# Fitting a minibinder to a Sel1 repeat surface

The target, a Sel1 repeat protein from Dialister, poses a problem of mixed chemistry. Its helices expose aromatic rings beside lysines and arginines, so a partner must cover nonpolar surface without stranding charged groups. The starting binder has 93 residues and approaches with its helices 2 and 4 and a long, acidic tail.

Target sequence: MGIRFYQGACRNDAKALAFFREADRLGHMKAGRWIGLLYANGKGVPRDFKKAASWYKKSADKGDITATWLLGELYEKGEGLSQSYEKTFSLYQRAAERTDIIGAPAMTRLGRLYEKGLGCPKDTAKAEELYQKAAEAGYEEAKADLARLHG

Starting binder: QDLSNASPEELVKLLKETGVVSDAEYDEENNSIRYKINGHEYTGSVKIMQALFKAVGASNLKILEDKGFFRMLLRIFSDDDDYDEYFDEDFFQ

Backbone model:
């Protein structure tokens, strides 16, 4: 996972956390995703992958596609959770039901599981199909995976 | 002033005064505020807008000093489930 928050510019971390906590209290679907990201990256709070997973799940349960595949990534890496390709696959598959740009990161990640047979039988044709759909939705990372697969 | 109770009209006025949106309008039917950032239209409930202004501070001067941060929050917490290209980049600048 690359750097998701600006290094050395923490003047707004406390304000961001306060806003996200209030948005969560009001039931906003995205709040748990962003609070989880703060914990996963240690911004405004000490880094804590267990708490990140809990907050991602809260948003995922409300239908947040991005929180769903972020939780999948924690299972994939075993960060704050016991590693599980089965849970990873289920979460990526659920998020990849959205086939526009919102679901494209999940389609790409699901494709990588199929390519390597992780949590599922290996299926390179299915991986290619998922990369193509994500690339058609405009997701640049999928274009790179598709090119690599064809090279 | 406690912006958690700001009227929809006051919220629209504050949004316009920050200079971070190109347009802002109250939608009475949905009790929400529509606003534009770089030509893209977003929608946020009155309650989320009240929470946003409360969380980033009561001073208009402070909001003006941190336009990028405020604009980012307006995108992130719109009611639309929208993918933002710098979601994976450093957006707390």
């Amino acid at each position: 996972m690359g750097i998701r928050f600006y290094q050395g510019a923490c003047r707004n971390d406390a304000k961001a956390l306060a806003f996200f906590r209030e948005a969560d209290r009001l039931g906003h679907m995205k709040a748990g995703r962003w609070i989880g990201l703060l914990y996963a990256n240690g911004k405004g709070v000490p880094r804590d992958f267990k708490k990140a997973a809990s907050w991602y799940k809260k948003s995922a349960d409300k239908g947040d596609i991005t929180a769903t595949w972020l939780l999948g990534e924690l299972y994939e890496k075993g960060e704050g959770l016991s590693q599980s390709y089965e849970k990873t696959f289920s979460l990526y598959q659920r998020a990849a039901e959205r086939t526009d740009i919102i679901g494209a990161p999940a389609m790409t990640r699901l494709g990588r599981l199929y390519e390597k047979g992780l949590g599922c039988p290996k299926d390179t044709a299915k991986a290619e199909e998922l990369y193509q759909k994500a690339a058609e939705a405009g997701y640049e990372e999928a274009k790179a995976d598709l090119a690599r697969l064809h090279g | 002033q406690d912006l958690s109770n700001a009227s929809p009209e006051e919220l629209v006025k504050l949004l316009k005064e920050t200079g971070v949106v190109s347009d802002a309008e109250y939608d009475e039917e949905n009790n929400s505020i529509r606003y534009k950032i770089n030509g893209h239209e977003y929608t946020g409930s009155v309650k989320i807008m009240q929470a946003l202004f409360k969380a980033v501070g009561a001073s208009n001067l402070k909001i003006l000093e941190d336009k990028g941060f405020f604009r980012m929050l307006l995108r992130i917490f719109s009611d639309d489930d929208d993918y933002d290209e710098y979601f994976d980049e450093d957006f707390f600048q």

All structures here are computed, and every effect on binding is a prediction from them, not a measurement. Each candidate is made from the current lead and compared with it. Replacements are always in the binder.

## Helix 4 and its neighbors

Ile76→Ser is predicted to bind more tightly and becomes the current lead. In helix 4, isoleucine rests against target Trp34 and makes a backbone hydrogen bond to Lys30. Serine keeps Trp34, adds Phe20 and bonds through the backbone to His28 instead. The pose shifts, suggesting that a smaller side chain lets the helix settle differently against the rings.

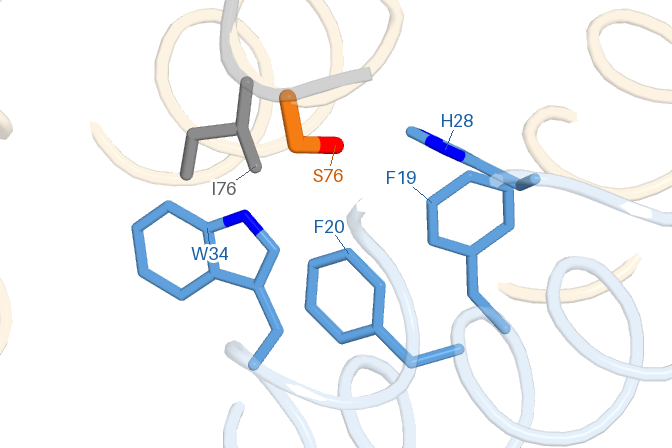
Ile76→Ser beside target Phe19, Phe20, His28 and Trp34, with the old side chain gray, the new one orange and target residues blue. Only one of the repeated predictions is pictured each time, with dashes for its possible hydrogen bonds; the description keeps to bonds found in a majority of the models.

For Leu52→Phe/Phe92→Thr, predicted binding is far weaker. Leu52 in helix 2 lies against target Phe19, while Phe92 in the tail covers target Trp34, Leu37 and Asn41. No reliable pose emerges, so crowding at the first position and lost nonpolar surface at the second are only possibilities.

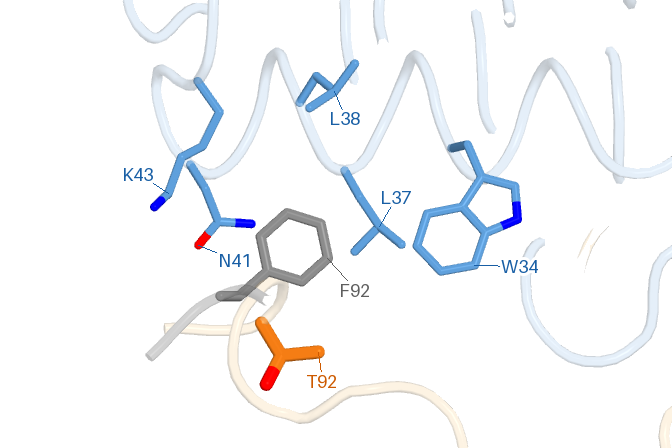
Phe92→Thr overlaid on the earlier pose, near target Trp34, Leu37 and Leu38.

Leu61→Ile/Phe77→Pro is expected to bind much more weakly, and its placement is uncertain. Leu61 in helix 3 has no lasting target contact, whereas Phe77 meets target Phe19. Proline lacks a backbone NH and may distort the end of helix 4.

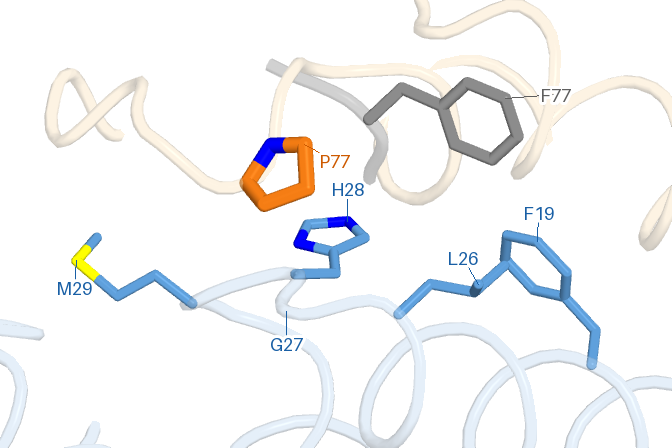
Phe77→Pro overlaid on the earlier pose, near target Phe19 and His28.

With Phe69→Tyr/Phe91→Ser, predicted binding again falls sharply. Phe69 in helix 4 lies across target Asn12, Lys15 and Ala16. Tyrosine gains a hydrogen bond to the Asn12 backbone but leaves Lys15, and the shifted pose separates binder Leu73 from target Phe19. Neither residue at 91 holds a steady contact. The new bond may not repay the lost packing.

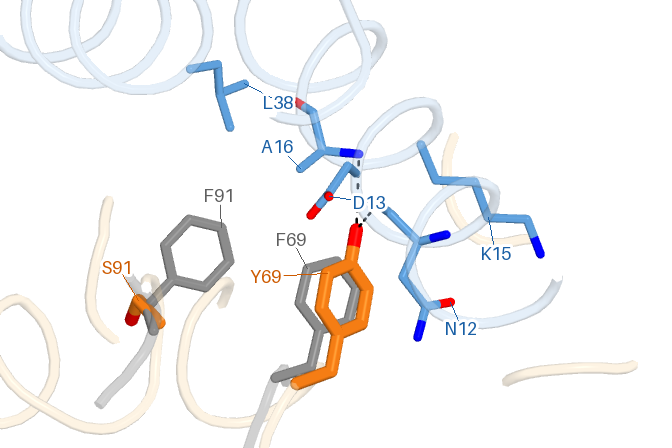
Phe69→Tyr/Phe91→Ser with target Asn12, Lys15, Ala16 and Leu38.

## The tail and the Trp34 region

Ala51→Phe/Asp80→Asn/Asp82→Glu/Asp84→Ala is predicted to bind far more weakly and cannot be placed reliably. Ala51 in helix 2 sits against target Phe19 and Glu22, where a ring may not fit. In the tail, Asp80 only grazes target Lys30, but Asp82 and Asp84 form salt bridges with target Arg98 and Arg33, respectively. Alanine cannot supply that charge, though it also removes a possible repulsion with target Asp64.

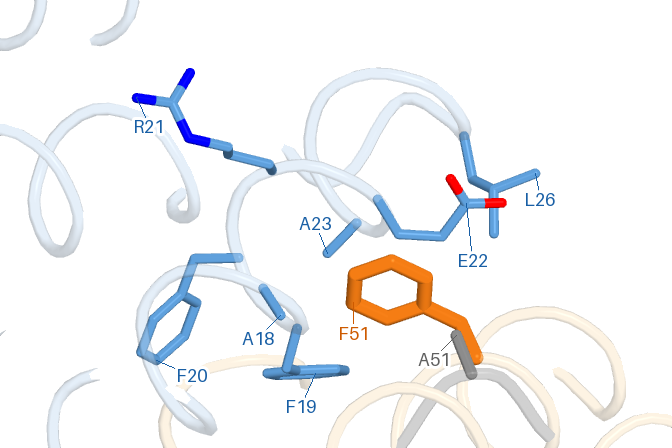
Ala51→Phe overlaid on the earlier pose, near target Phe19 and Glu22.

Met72→Phe/Phe91→Tyr gives tighter predicted binding, and both replacements are carried forward. Methionine in helix 4 touches target Trp34, while phenylalanine reaches Phe20 as well, plausibly because its flat face suits aromatic neighbors. Position 91 goes from no steady contact to brushing target Ile3 and Tyr6. Binder Asp84 also gains a hydrogen bond to target Thr66. This candidate cannot apportion the gain.

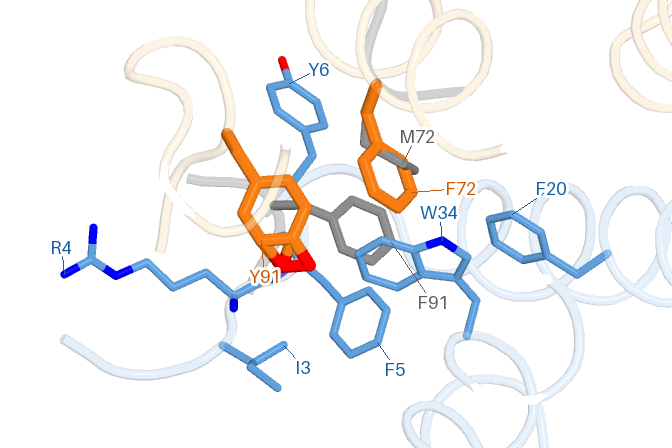
Met72→Phe/Phe91→Tyr, with the old binder overlaid on the new pose, near target Ile3, Tyr6, Phe20 and Trp34.

Gly68→Met/Ser76→Trp brings a large predicted loss, with no dependable pose. Gly68 in helix 4 only skims target Tyr6, and Ser76 nestles against target Phe20 and Trp34. Both replacements add bulk, and an indole may be too large for the space serine occupies.

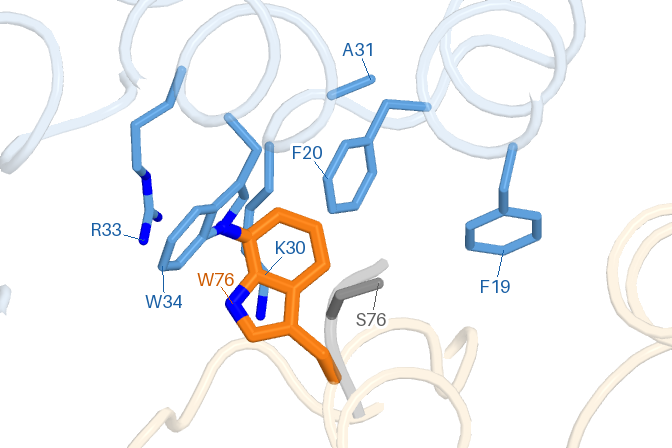
Ser76→Trp near target Phe19, Phe20 and Trp34.

## Around Phe19 and Phe20

Leu73→Asn is predicted to bind more weakly. Leucine in helix 4 contacts target Phe19 and Phe20, but asparagine keeps only Phe19. As the pose shifts, binder Phe72 and Ser76 also leave Phe20, although binder Asp66 gains a salt bridge to target Lys15. A polar amide is probably a poor substitute for hydrocarbon beside these rings.

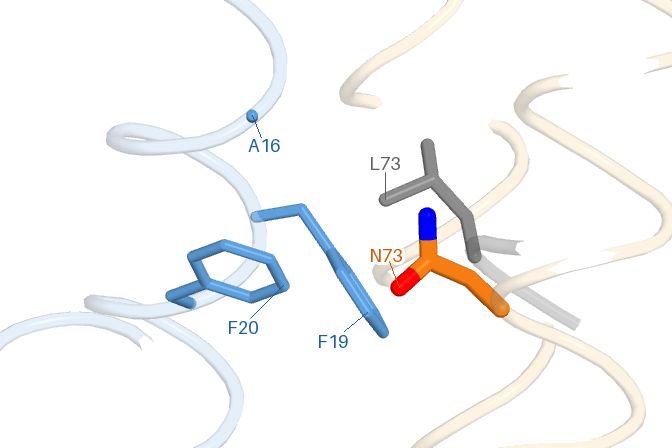
Leu73→Asn with target Ala16, Phe19 and Phe20.

For Phe72→His/Leu73→Phe/Ser78→Gly/Asp81→Met, expected binding is much weaker and the pose unresolved. The first two replacements alter the polarity and shape of the surface facing target Phe20. The others affect loop residues with backbone hydrogen bonds to target Lys30 and Arg98. No single cause can be separated.

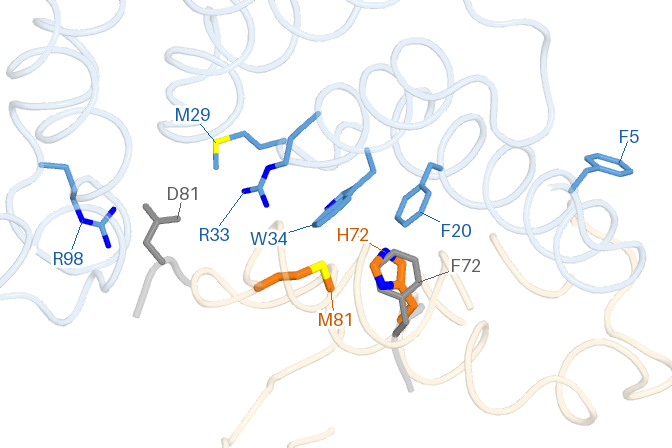
Phe72→His/Asp81→Met near target Phe20, Arg33, Trp34 and Arg98.

Leu52→Asn/Phe69→Leu/Asp84→Val/Tyr86→Leu is also modeled as a far weaker binder, without a credible pose. It puts an amide where leucine meets target Phe19, and removes the rings lying against target Ala16 and Ile3. Valine, moreover, can reproduce neither the salt bridge from Asp84 to target Arg33 nor its hydrogen bond to Thr66.

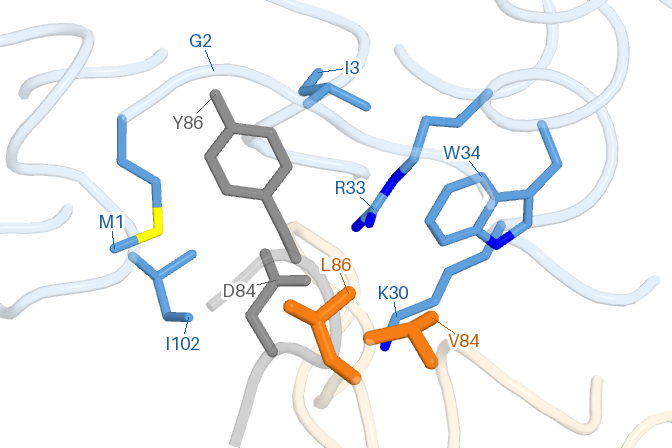
Asp84→Val/Tyr86→Leu overlaid on the earlier pose, near target Ile3, Arg33 and Ile102.

Ser76→Ile/Tyr91→Leu weakens predicted binding greatly. Isoleucine still touches target Phe20 and Trp34, but its backbone bond moves from Trp34 to Lys30, and Leu91 loses tyrosine's faint contacts. In the shifted pose, binder Phe72 leaves target Phe20 and binder Asp84 loses both polar links. This agrees with the earlier preference for serine at 76, though position 91 may contribute.

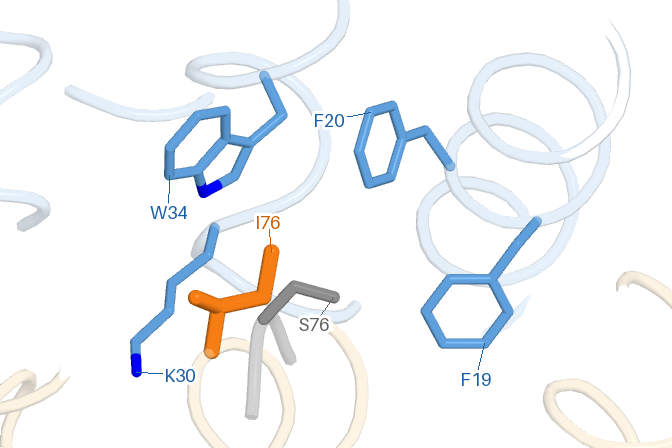
Ser76→Ile with target Phe20, Lys30 and Trp34.

A steep drop in predicted binding also follows Ala51→Lys/Ser76→Ile/Tyr91→Phe/Gln93→Pro. Lysine might pair with target Glu22, which Ala51 touches, but no trustworthy pose supports this. Isoleucine again adds bulk at 76, position 91 loses its hydroxyl, and Gln93 has no steady contact to lose.

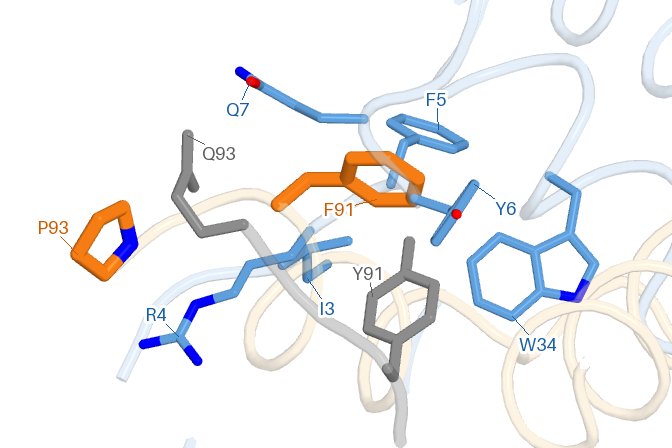
Tyr91→Phe/Gln93→Pro overlaid on the earlier pose, near target Ile3 and Tyr6.

## Helix 2 and the flanking loops

Ser45→Pro/Ala55→Val/Phe77→Ala/Asp80→Ser is predicted to bind more tightly, and the whole set enters the current lead. In helix 2, Ala55 touches only target Phe19, while valine also reaches Lys15 and Ala18, perhaps filling a shallow gap. Ala77 keeps Phe19 but gives up the contacts Phe77 made with target His28. Position 45, in a strand, stays off the interface, and position 80 still just grazes target Lys30.

The pose shifts, so that binder Asp66 hydrogen bonds to target Asn12 and binder Leu73 leaves Phe19 and Phe20. Valine's added packing is an attractive explanation, but it is not tested alone.

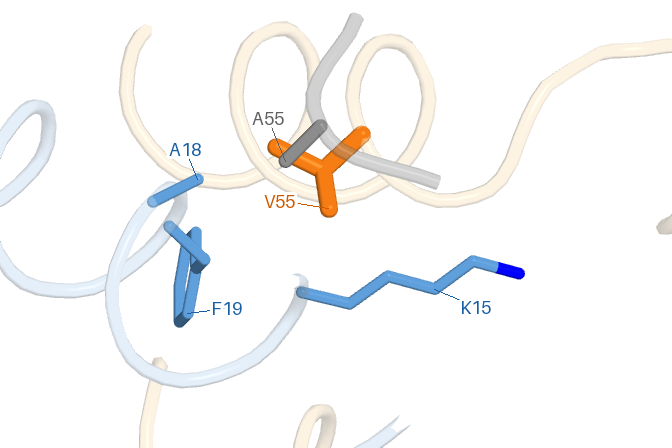
Ala55→Val with target Lys15, Ala18 and Phe19.

Ile48→Tyr/Val55→Ile lowers predicted affinity. Ile48 in helix 2 contacts target Phe19, Ala23, Leu26 and His28. Tyrosine hydrogen bonds to the His28 backbone but abandons Phe19 and Ala23, while Ile55 keeps valine's partners. Here too, a new hydrogen bond seems not to offset lost nonpolar contact.

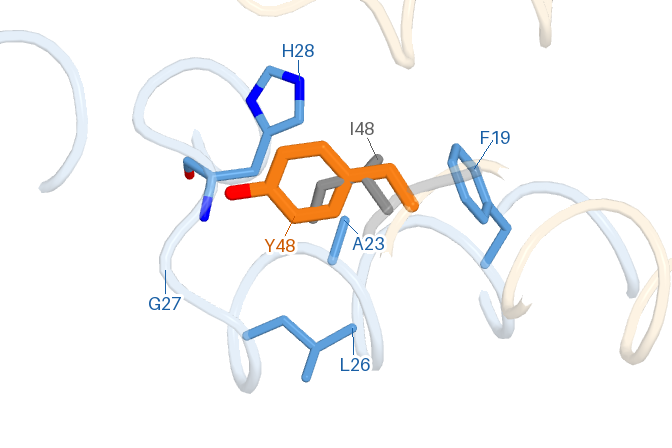
Ile48→Tyr with target Phe19, Ala23, Leu26 and His28.

With Ser78→Lys/Glu85→Trp, binding is predicted to be far weaker, and no pose is convincing. Ser78 makes a backbone hydrogen bond to target Lys30, and Glu85 rests on target Trp34. Both replacements add bulk and make the tail less negative, which may suit this basic region poorly.

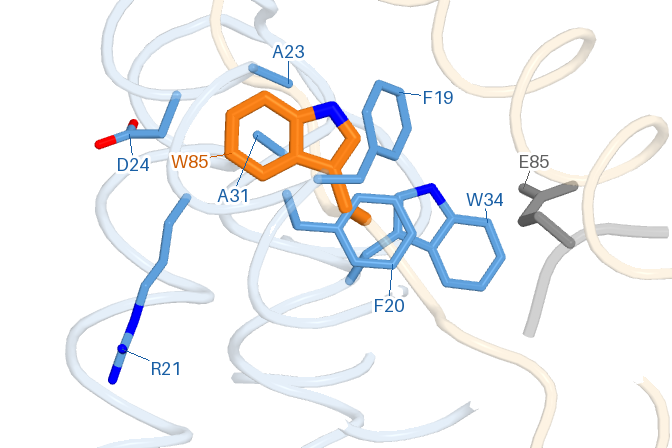
Glu85→Trp overlaid on the earlier pose, near target Phe20 and Trp34.

Ile48→Glu/Leu52→Ala/Phe69→Trp/Tyr86→Ser is expected to bind much more weakly and finds no reliable placement. It brings charge to the nonpolar patch around target Ala23, reduces the cover on Phe19 and enlarges the ring beside Ala16. It also removes the tail ring that now lies against target Thr66 and Trp69. Any of these could matter.

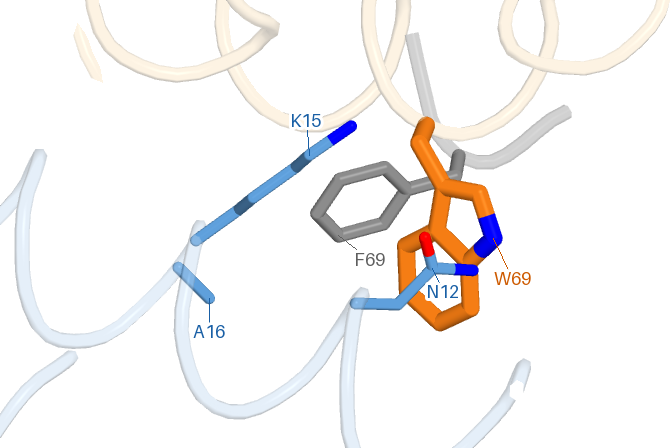
Phe69→Trp overlaid on the earlier pose, near target Asn12, Lys15 and Ala16.

Phe72→Thr is predicted to bind more weakly. Threonine retains target Trp34 but loses Phe20, with no other contacts changing. This single replacement supports the inference that position 72 benefits from reaching both rings, which methionine also fails to do.

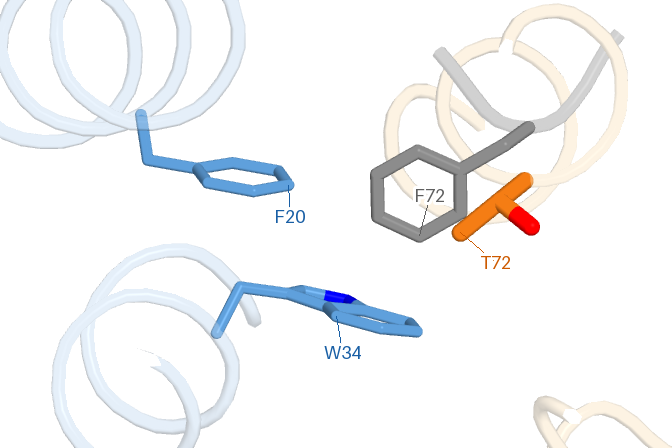
Phe72→Thr with target Phe20 and Trp34.

For Val55→Ala/Asp66→Glu, the predicted loss is large and the pose uncertain. Alanine offers less surface to target Lys15, Ala18 and Phe19, and the longer glutamate may misplace the loop's hydrogen bond to target Asn12. Earlier leads tolerate Ala55, so its return alone may not explain the result.

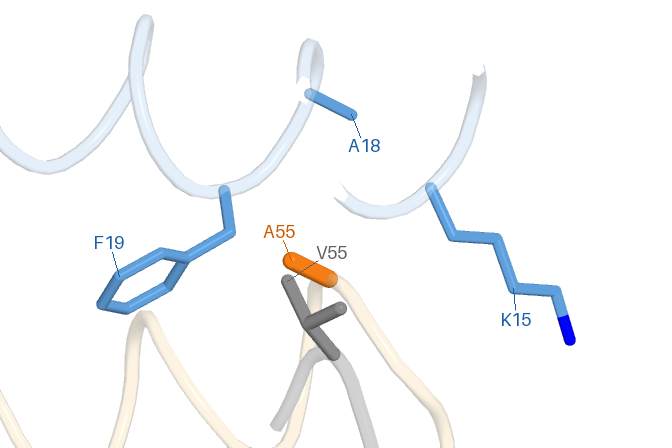
Val55→Ala near target Lys15, Ala18 and Phe19.

## What the surface asks of a binder

The best design overall carries Ser45→Pro/Ala55→Val/Met72→Phe/Ile76→Ser/Phe77→Ala/Asp80→Ser/Phe91→Tyr. Its interface is modeled with confidence, and it is predicted to bind far more tightly than the start.

Final binder: QDLSNASPEELVKLLKETGVVSDAEYDEENNSIRYKINGHEYTGPVKIMQALFKVVGASNLKILEDKGFFRFLLRSASDSDDYDEYFDEDYFQ

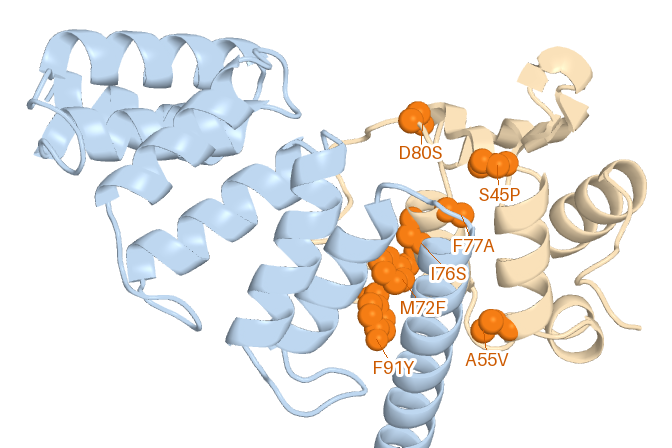
The final complex, with the target pale blue, the binder pale orange and side chains that differ from the start as orange spheres.

The predictions favor close nonpolar cover of target Phe19, Phe20 and Trp34. Binder Ile48, Ala51, Leu52, Val55 and Ala77 surround Phe19 with small or medium aliphatic groups. Phe72 spans Phe20 and Trp34, with a small serine beside it at 76. Phe69 and Leu73 cover target Ala16. Single replacements support serine over isoleucine at 76, phenylalanine over threonine at 72 and leucine over asparagine at 73, while the other preferences rest on combined changes.

At the margins, the models favor acidic and aromatic groups. Binder Asp66 hydrogen bonds to target Asn12, and Asp81 pairs with target Arg33 and Arg98. In the tail, Tyr86 meets target Trp69, Tyr91 hydrogen bonds to target Asp13, and Phe92 lies against target Trp34, Leu37 and Leu38.

The predictions argue against bulk at 51 and 76, proline at 77, polar groups at 48, 52, 72 and 73, and exchanging established nonpolar packing for an extra hydrogen bond.